Target, an XRE family transcriptional regulator from Actinomycetes: MTNHPAVEQVASEVRAAMARKRKTANDLASVLKMSPHTAGSRLNAKVPFNVVEIDVIARWLDVDPATLLPSMQALAPSSPAGAA

Starting binder, a nanobody (VHH) of 120 residues: QVQLVESGGGLVQPGGSLRLSCAASGFTLSSHLSSWVRQAPGEGFEWVSSIFPSGSTLDGDSAKGRFTTSRDDAKNTLYLQMSNLQPEDTGVYYCATVDGGYIVFVFQSWGQGTQVTVSS

Structure prediction before any mutation:
Amino acid sequence: MTNHPAVEQVASEVRAAMARKRKTANDLASVLKMSPHTAGSRLNAKVPFNVVEIDVIARWLDVDPATLLPSMQALAPSSPAGAA
Amino acid sequence: QVQLVESGGGLVQPGGSLRLSCAASGFTLSSHLSSWVRQAPGEGFEWVSSIFPSGSTLDGDSAKGRFTTSRDDAKNTLYLQMSNLQPEDTGVYYCATVDGGYIVFVFQSWGQGTQVTVSS
């Protein structure tokens, strides 16, 4: 998939939250049970975080998951698929 | 085949309450970010609320203090409990989610919607 702007926005918020708690990419790799290379791909917005990963990260960093997300309103499309 | 089916809408007087349901099939709600979205006549979509796999919720400004989003994992069903409804809450309410659970695609699969009308 082409990188949606929200992918970088989420990665940026995760990086900022980790910096405030003094967590490293290796710490992230450990908590998500992935390699440091794979965790780095998330943090550099090469691969989007999925919702389960965000859920785990928010609990791990003791933050409201809303602080790691783009505006949900901004993600809403102009119409649902199949609506006339 | 992924399906989302909303129900529970209707006509209610101002100050009233409704509980909306969204039955999901073809996937497990608890592995996704699931959302309620609404559209008033002649308006764009307004995000109402979302629920994470853990059960943590995100509420839009219109939902705070009045609406509660919940999920019954045994029934694979999403709920929106609405209270103190006002005419500006009138619209079609949809549940939405994404297979694979990526945030950027959170509004990819939609139900047909259920009409909520608040008028005296």

The site was largely helical and hydrophobic, built from target Val51, Ile54, Pro65, Leu69 and Met72, with charged Asp55 and Arg59 nearby. The nanobody met it with all three CDR loops, while framework residues Phe45, Trp47 and Trp110 lay along the target stretch from Met72 to Pro80. Numbering is sequential along each chain, and edits always refer to the binder. All structures and binding changes came from a computational model and were not measured.

## Variant 1

The edit p.Phe105Ala shortened a CDR3 residue that had no stable contact with the target. The prediction: a worse binder. Ala105 made no contact either, and binder Phe107 left target Pro77, so the larger side chain may have helped position the loop.

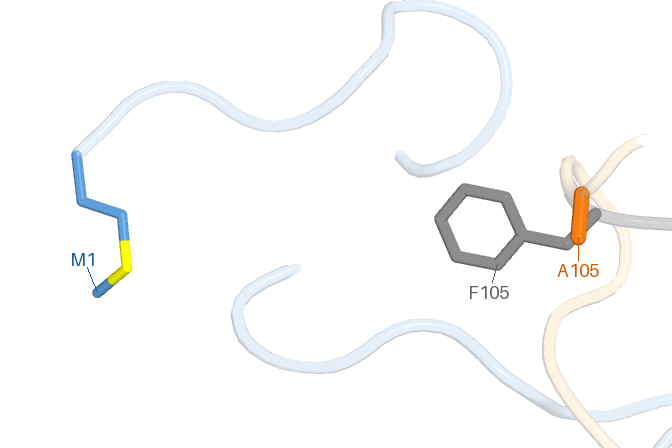
The p.Phe105Ala edit with target Met1, showing the old side chain in gray, the new in orange and the target in blue. Only one of the repeated predictions is pictured each time, with dashes for its possible hydrogen bonds; the description keeps to bonds found in a majority of the models.

## Variant 2

In CDR1, p.Leu33Tyr enlarged a residue resting on target Val51. Against the target, this form was predicted to perform far worse than the parent sequence. No reliable binding geometry emerged, possibly because the ring was too bulky for that space.

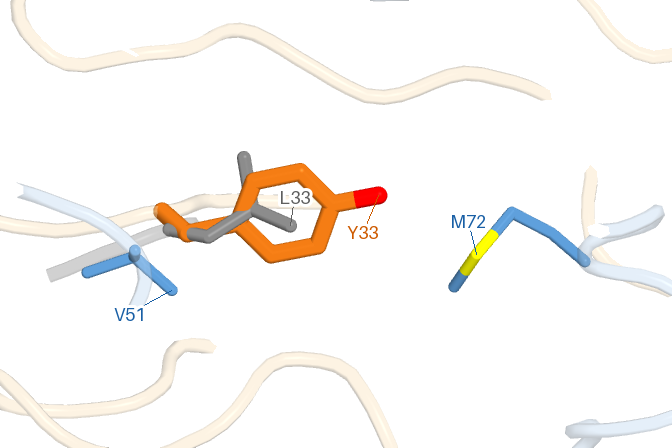
The p.Leu33Tyr edit with target Val51 and Met72.

## Variant 3

In CDR2, p.Phe52Pro removed a ring that covered target Ile54, Asp55, Pro65 and Leu69. When it was modeled, the complex was greatly destabilized, and the binder could not be placed with confidence. Proline probably could not cover the same surface and may have distorted the loop.

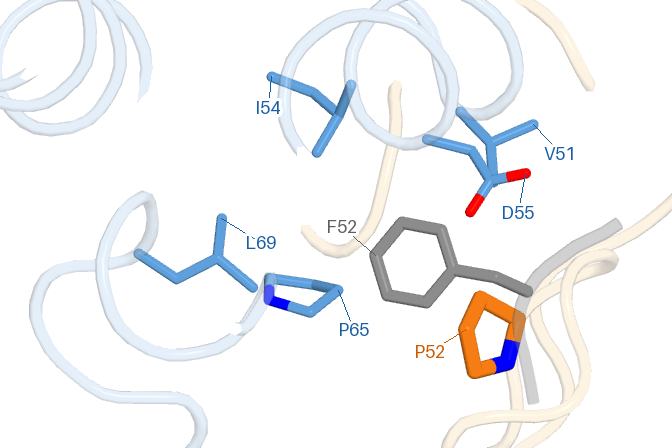
The p.Phe52Pro edit with target Ile54, Asp55, Pro65 and Leu69.

## Variant 4

Next came p.Leu58Ala/p.Tyr102Gly/p.Ile103Ser/p.Val106Gln. In CDR2, Leu58 had touched target Ala66 and Met72. In CDR3, Tyr102 had touched target Pro48, Phe49 and Asn50, Ile103 target Val51 and Leu69, and Val106 target Met72 and Leu75. With these edits adopted, the target was expected to be held more tightly, and this became the parent sequence.

Binder Ala58 lay against target Pro65 and Ala66, and Gly102 formed a backbone-to-backbone hydrogen bond with target Val51. Ser103 and Gln106 had no lasting contacts, but binder Val104 gained target Ile54 and Leu69. A less bulky CDR3 may have settled closer, though no single edit could be credited.

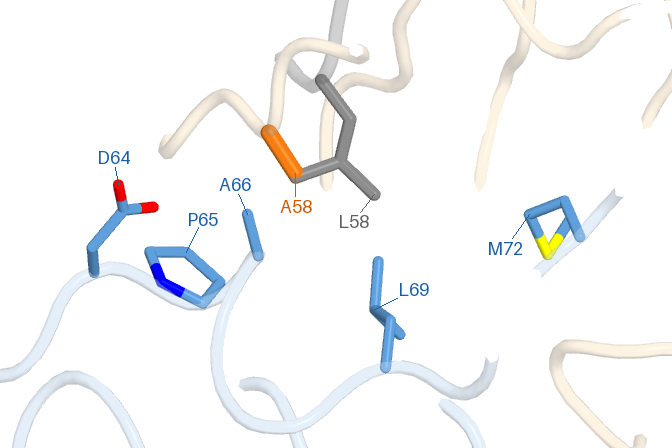
The p.Leu58Ala edit with target Pro65, Ala66 and Met72.

## Variant 5

Before p.Ser54Glu/p.Ser56Thr/p.Gly102Tyr/p.Phe107Tyr, CDR2 Ser54 hydrogen-bonded to target Asp55 and Arg59, and Ser56 grazed those residues and target Pro65. In CDR3, Gly102 bonded to target Val51 and Phe107 touched target Met72. According to the model, the edits likely diminished binding.

Binder Thr56 met target Pro65, Tyr102 kept the backbone bond, and Tyr107 touched target Leu75. Glu54 placed a negative charge beside target Asp55 and lost the hydrogen bond to Arg59, a plausible cause that was not tested alone.

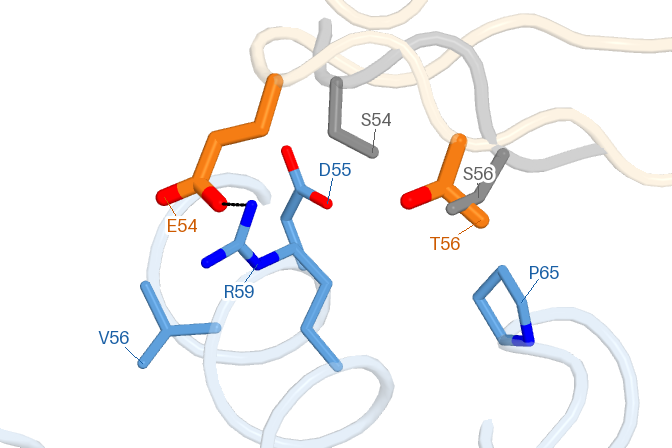
The p.Ser54Glu/p.Ser56Thr edits with target Asp55, Arg59 and Pro65.

## Variant 6

The edit p.Gly101Leu added a side chain where CDR3 only brushed target Asn50. The computed result: essentially no change in binding, so the parent sequence stayed. Leu101 also just brushed that residue, suggesting that it found little surface to bury.

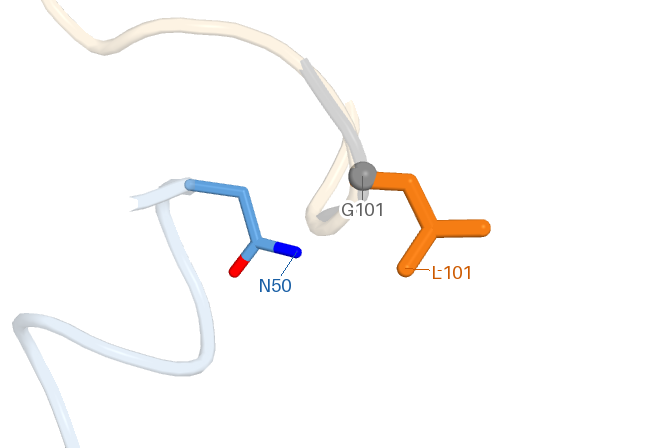
The p.Gly101Leu edit with target Asn50.

## Variant 7

The set p.Phe52Ser/p.Val98Ile/p.Gly102Tyr/p.Val104Leu replaced the CDR2 ring and three CDR3 residues that contacted target Val51. Of these, Val104 also reached target Ile54, Leu69 and Pro70. This form performed worse than the parent sequence in the prediction.

Binder Ser52 hydrogen-bonded to target Asp55, all three CDR3 residues still met target Val51, and Leu104 traded target Pro70 for Leu75. A polar bond may have been poor compensation for the ring's packing, although the other edits could have contributed.

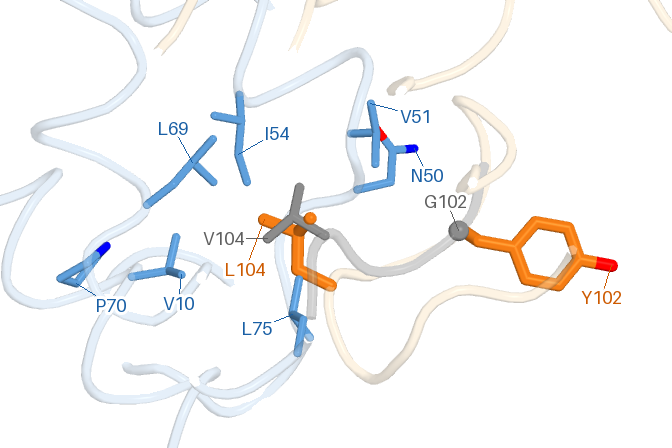
The p.Val104Leu/p.Gly102Tyr edits with target Val51, Ile54, Leu69 and Leu75.

## Variant 8

Before p.Ala58Phe/p.Gly101His, binder Ala58 touched target Pro65 and Ala66, and Gly101 skimmed target Asn50. When the pair was modeled, the complex was about as stable as before, and the edits were not kept.

The binder shifted, bringing Phe58 onto target Ala66 and Met72, and His101 onto target Val52. Binder Gly102 lost its backbone bond and Val104 lost some packing, so gains and losses may have canceled.

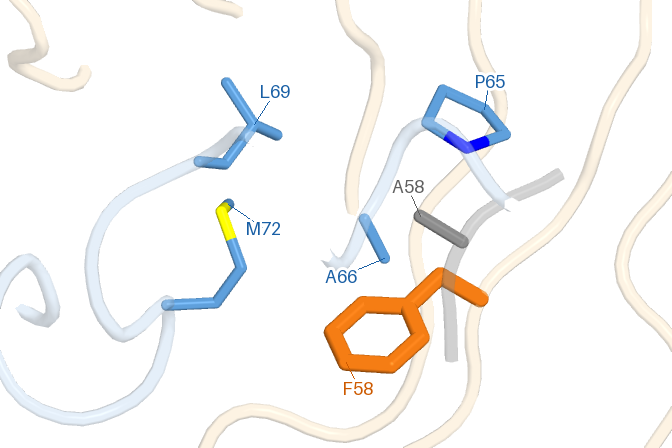
The p.Ala58Phe edit with target Pro65, Ala66 and Met72.

## Variant 9

The set p.Leu33Val/p.Phe52Asn/p.Gly100Ser/p.Gly101Ser spanned all three loops. Binder Leu33 had touched target Val51, Phe52 the patch around target Ile54, and Gly101 the edge of target Asn50, while Gly100 bonded to the backbone of target Val51 and Val52. Were these edits adopted, the model indicated, the target would be held far more weakly. No dependable complex was found. Losing the ring was a likely contributor, as in variant 3.

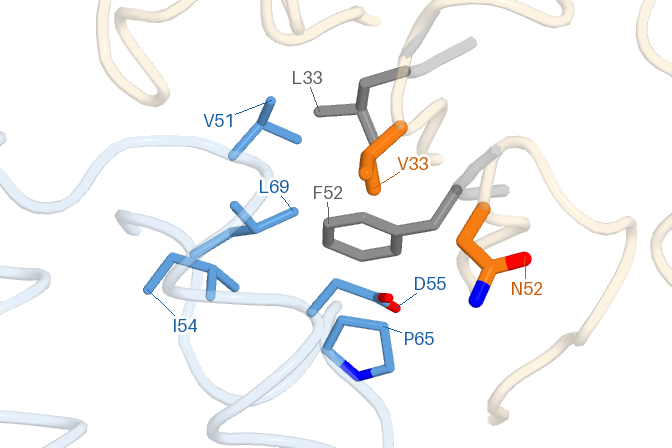
The p.Phe52Asn/p.Leu33Val edits with target Val51, Ile54, Asp55, Pro65 and Leu69.

## Variant 10

The edit p.Phe105Leu changed a ring that by now lay against target His4, Ala6, Val7 and Pro70. From what the model said, it likely enhanced binding, and it entered the parent sequence.

Leu105 kept target His4 and Val7. Binder Val104 gained a backbone hydrogen bond to target Ser71, and Trp47 gained packing against target Gln73 and Leu75. Leucine perhaps retained hydrophobic bulk that alanine lacked while fitting more easily than the ring.

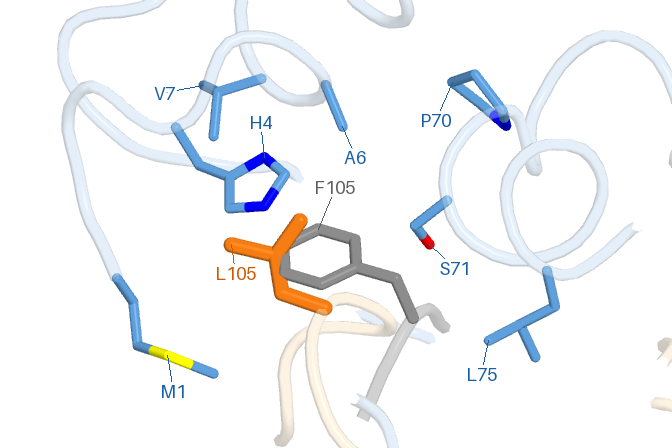
The p.Phe105Leu edit with target His4, Ala6, Val7 and Pro70.

## Variant 11

The edit p.Val98Ile slightly enlarged a CDR3 residue touching target Val51. The modeled outcome: a worse binder. Ile98 kept that contact, but binder Trp47 lost target Ala66 and Leu69. The extra carbon may have nudged the framework away.

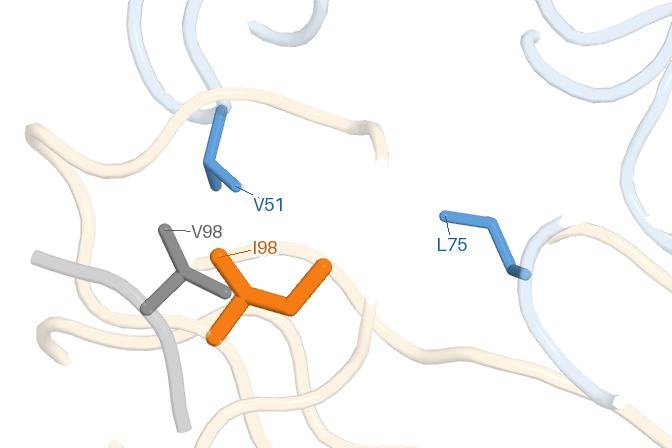
The p.Val98Ile edit with target Val51 and Leu75.

## Variant 12

The set p.Phe52Pro/p.Asp99Asn/p.Gly101Pro/p.Val104Pro altered the CDR2 ring and three CDR3 residues. Asp99 and Gly101 had grazed target Val51 and Asn50 respectively, while Val104 touched target Ile54 and Leu69 and bonded to Ser71. This form was computed to perform far worse than the parent sequence, with no trustworthy placement. The p.Phe52Pro edit had done as much alone, leaving the others' effects unknown.

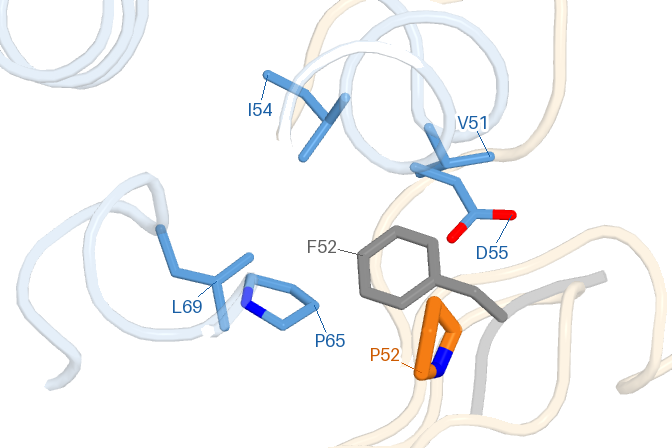
The p.Phe52Pro edit with target Val51, Ile54, Asp55, Pro65 and Leu69.

## Variant 13

The pair p.Ser56Leu/p.Gly101Arg changed two marginal contacts, Ser56 near target Asp55 and Arg59, and Gly101 near target Asn50. When it was modeled, the complex was stabilized, and this became the parent sequence.

Leu56 settled against target Pro65, while Arg101 stayed peripheral. Binder Ser103 gained target Pro48, and Val104 gained target Met72. Added hydrophobic contact was a plausible reason, but the edits were not separated.

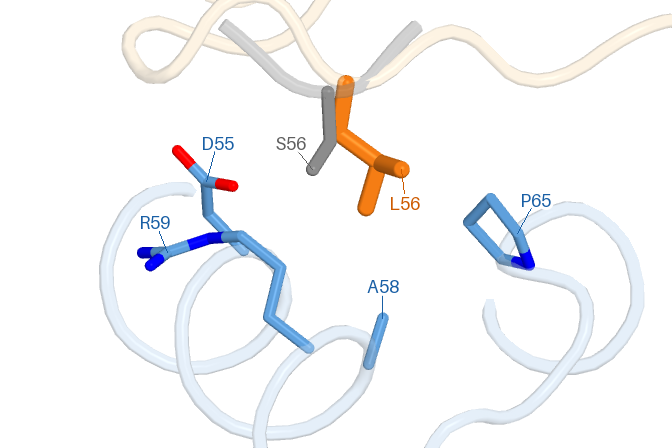
The p.Ser56Leu edit with target Asp55, Arg59 and Pro65.

## Variant 14

Before p.Leu105Phe/p.Gln106Asp, binder Leu105 touched target Val7 and Gln106 just reached target Ser78. With these edits, the target was expected to be held more weakly. Phe105 met target Ala6 and Val7, Asp106 had no stable partner, and binder Val104 lost its bond to target Ser71. This mirrored variant 10 and pointed to the ring, without clearing the aspartate.

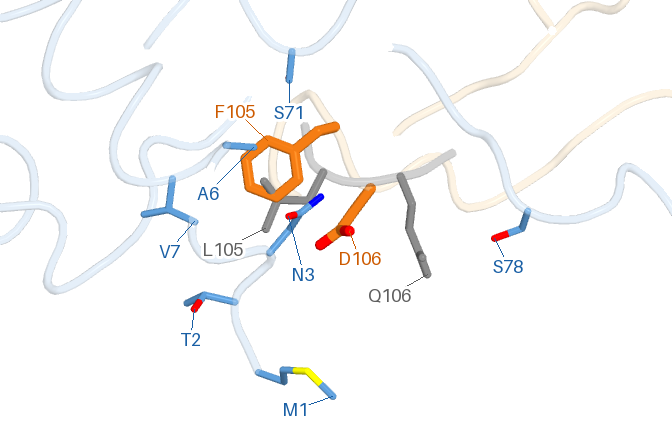
The p.Leu105Phe/p.Gln106Asp edits with target Ala6, Val7, Ser71 and Ser78.

## Variant 15

The pair p.Pro53Arg/p.Phe107Leu replaced a CDR2 proline on target Val51 and a CDR3 ring on target Met72 and Leu75. By the model's account, it likely diminished binding severely.

Arg53 formed a salt bridge with target Asp55, but the binder shifted. Leu107 hardly reached target Leu75, and binder Trp47 and Phe52 both lost packing. The charge pair apparently could not make up for the disturbed hydrophobic fit.

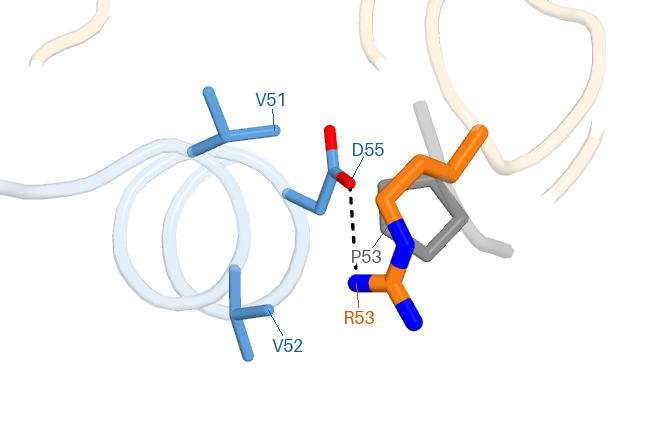
The p.Pro53Arg edit with target Val51, Val52 and Asp55.

## Variant 16

Before p.Gly100Pro/p.Gln106Tyr, binder Gly100 bonded to the backbone of target Val51 and Val52, and Gln106 grazed target Ser78. This form was predicted to perform on a par with the parent sequence, which was retained. Pro100, lacking an amide hydrogen, made neither bond, and Tyr106 only brushed target His4. The contacts did not explain why the loss was tolerated.

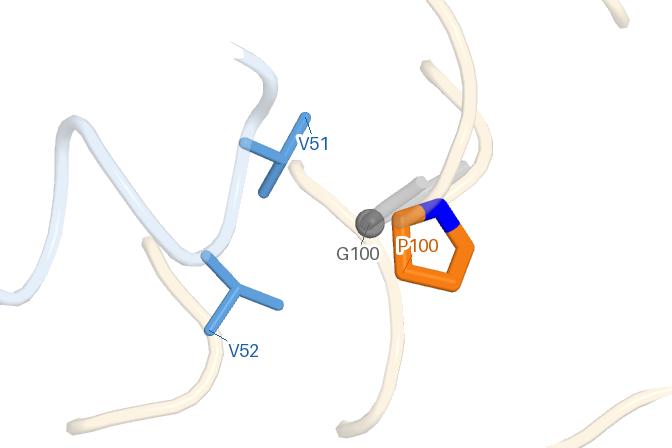
The p.Gly100Pro edit with target Val51 and Val52.

## Variant 17

The set p.Leu56Ile/p.Gly100Arg/p.Val104Ile/p.Phe107Ile changed residues engaging, respectively, target Pro65; Val51 and Val52; Leu69, Ser71 and Met72; and Met72 and Leu75. When it was modeled, the complex was strongly destabilized.

Binder Ile56 and Arg100 kept the earlier contacts. Ile104 bonded to target Phe49 instead of Ser71, and Ile107 merely grazed target Ala76. Lost packing around target Met72 and Leu75 was a possible cause, though no edit was isolated.

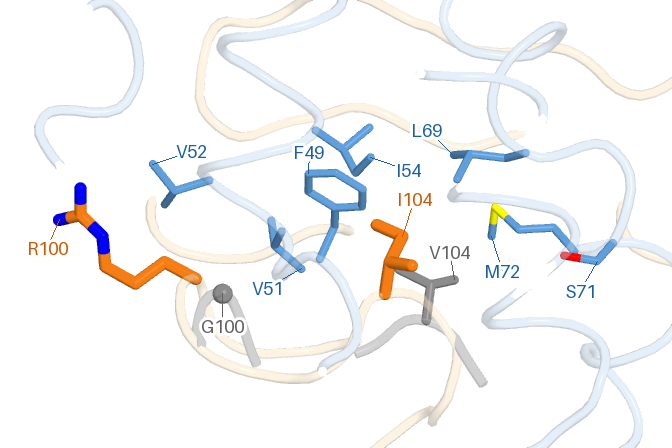
The p.Val104Ile/p.Gly100Arg edits with target Phe49, Val51, Val52, Leu69 and Ser71.

## The resulting design

Variant 13 was the best overall and was predicted to bind far better than the start, with a confidently modeled interface. It carried p.Ser56Leu/p.Leu58Ala/p.Gly101Arg/p.Tyr102Gly/p.Ile103Ser/p.Phe105Leu/p.Val106Gln.

Its sequence: QVQLVESGGGLVQPGGSLRLSCAASGFTLSSHLSSWVRQAPGEGFEWVSSIFPSGLTADGDSAKGRFTTSRDDAKNTLYLQMSNLQPEDTGVYYCATVDGRGSVLQFQSWGQGTQVTVSS

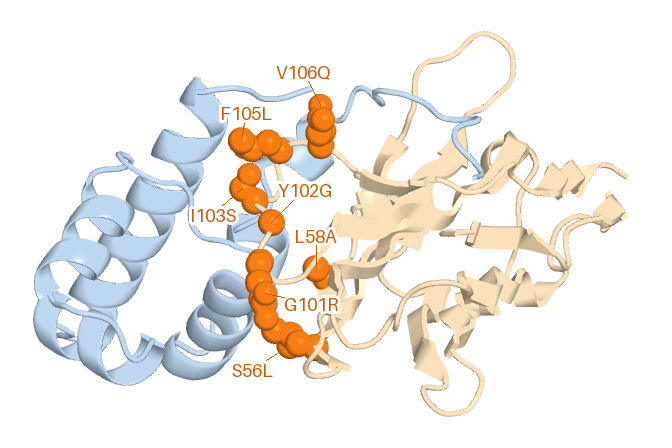
The whole complex, with the target pale blue, the binder pale orange and side chains that differ from the start as orange spheres.

The predictions favored broad hydrophobic coverage: binder Phe52 over target Ile54, Pro65 and Leu69, with Phe107 and the unedited Trp47 on target Met72 and Leu75. Every variant replacing Phe52 or Phe107 fared worse, though Phe107 was never changed alone. Around target Val51, they favored compact nonpolar residues (binder Leu33, Pro53 and Val98) and a close CDR3 backbone. Leucine was preferred at binder position 105, beside Val104 and its bond to target Ser71.

Combined edits supported small residues at binder positions 58, 102 and 103, leucine at 56, and a neutral hydrogen-bonding serine at 54. Position 101 tolerated several side chains. The predictions argued against extra bulk at binder positions 33 and 98, proline at 52 and, less directly, an acid facing target Asp55 or a salt bridge gained at the cost of hydrophobic packing.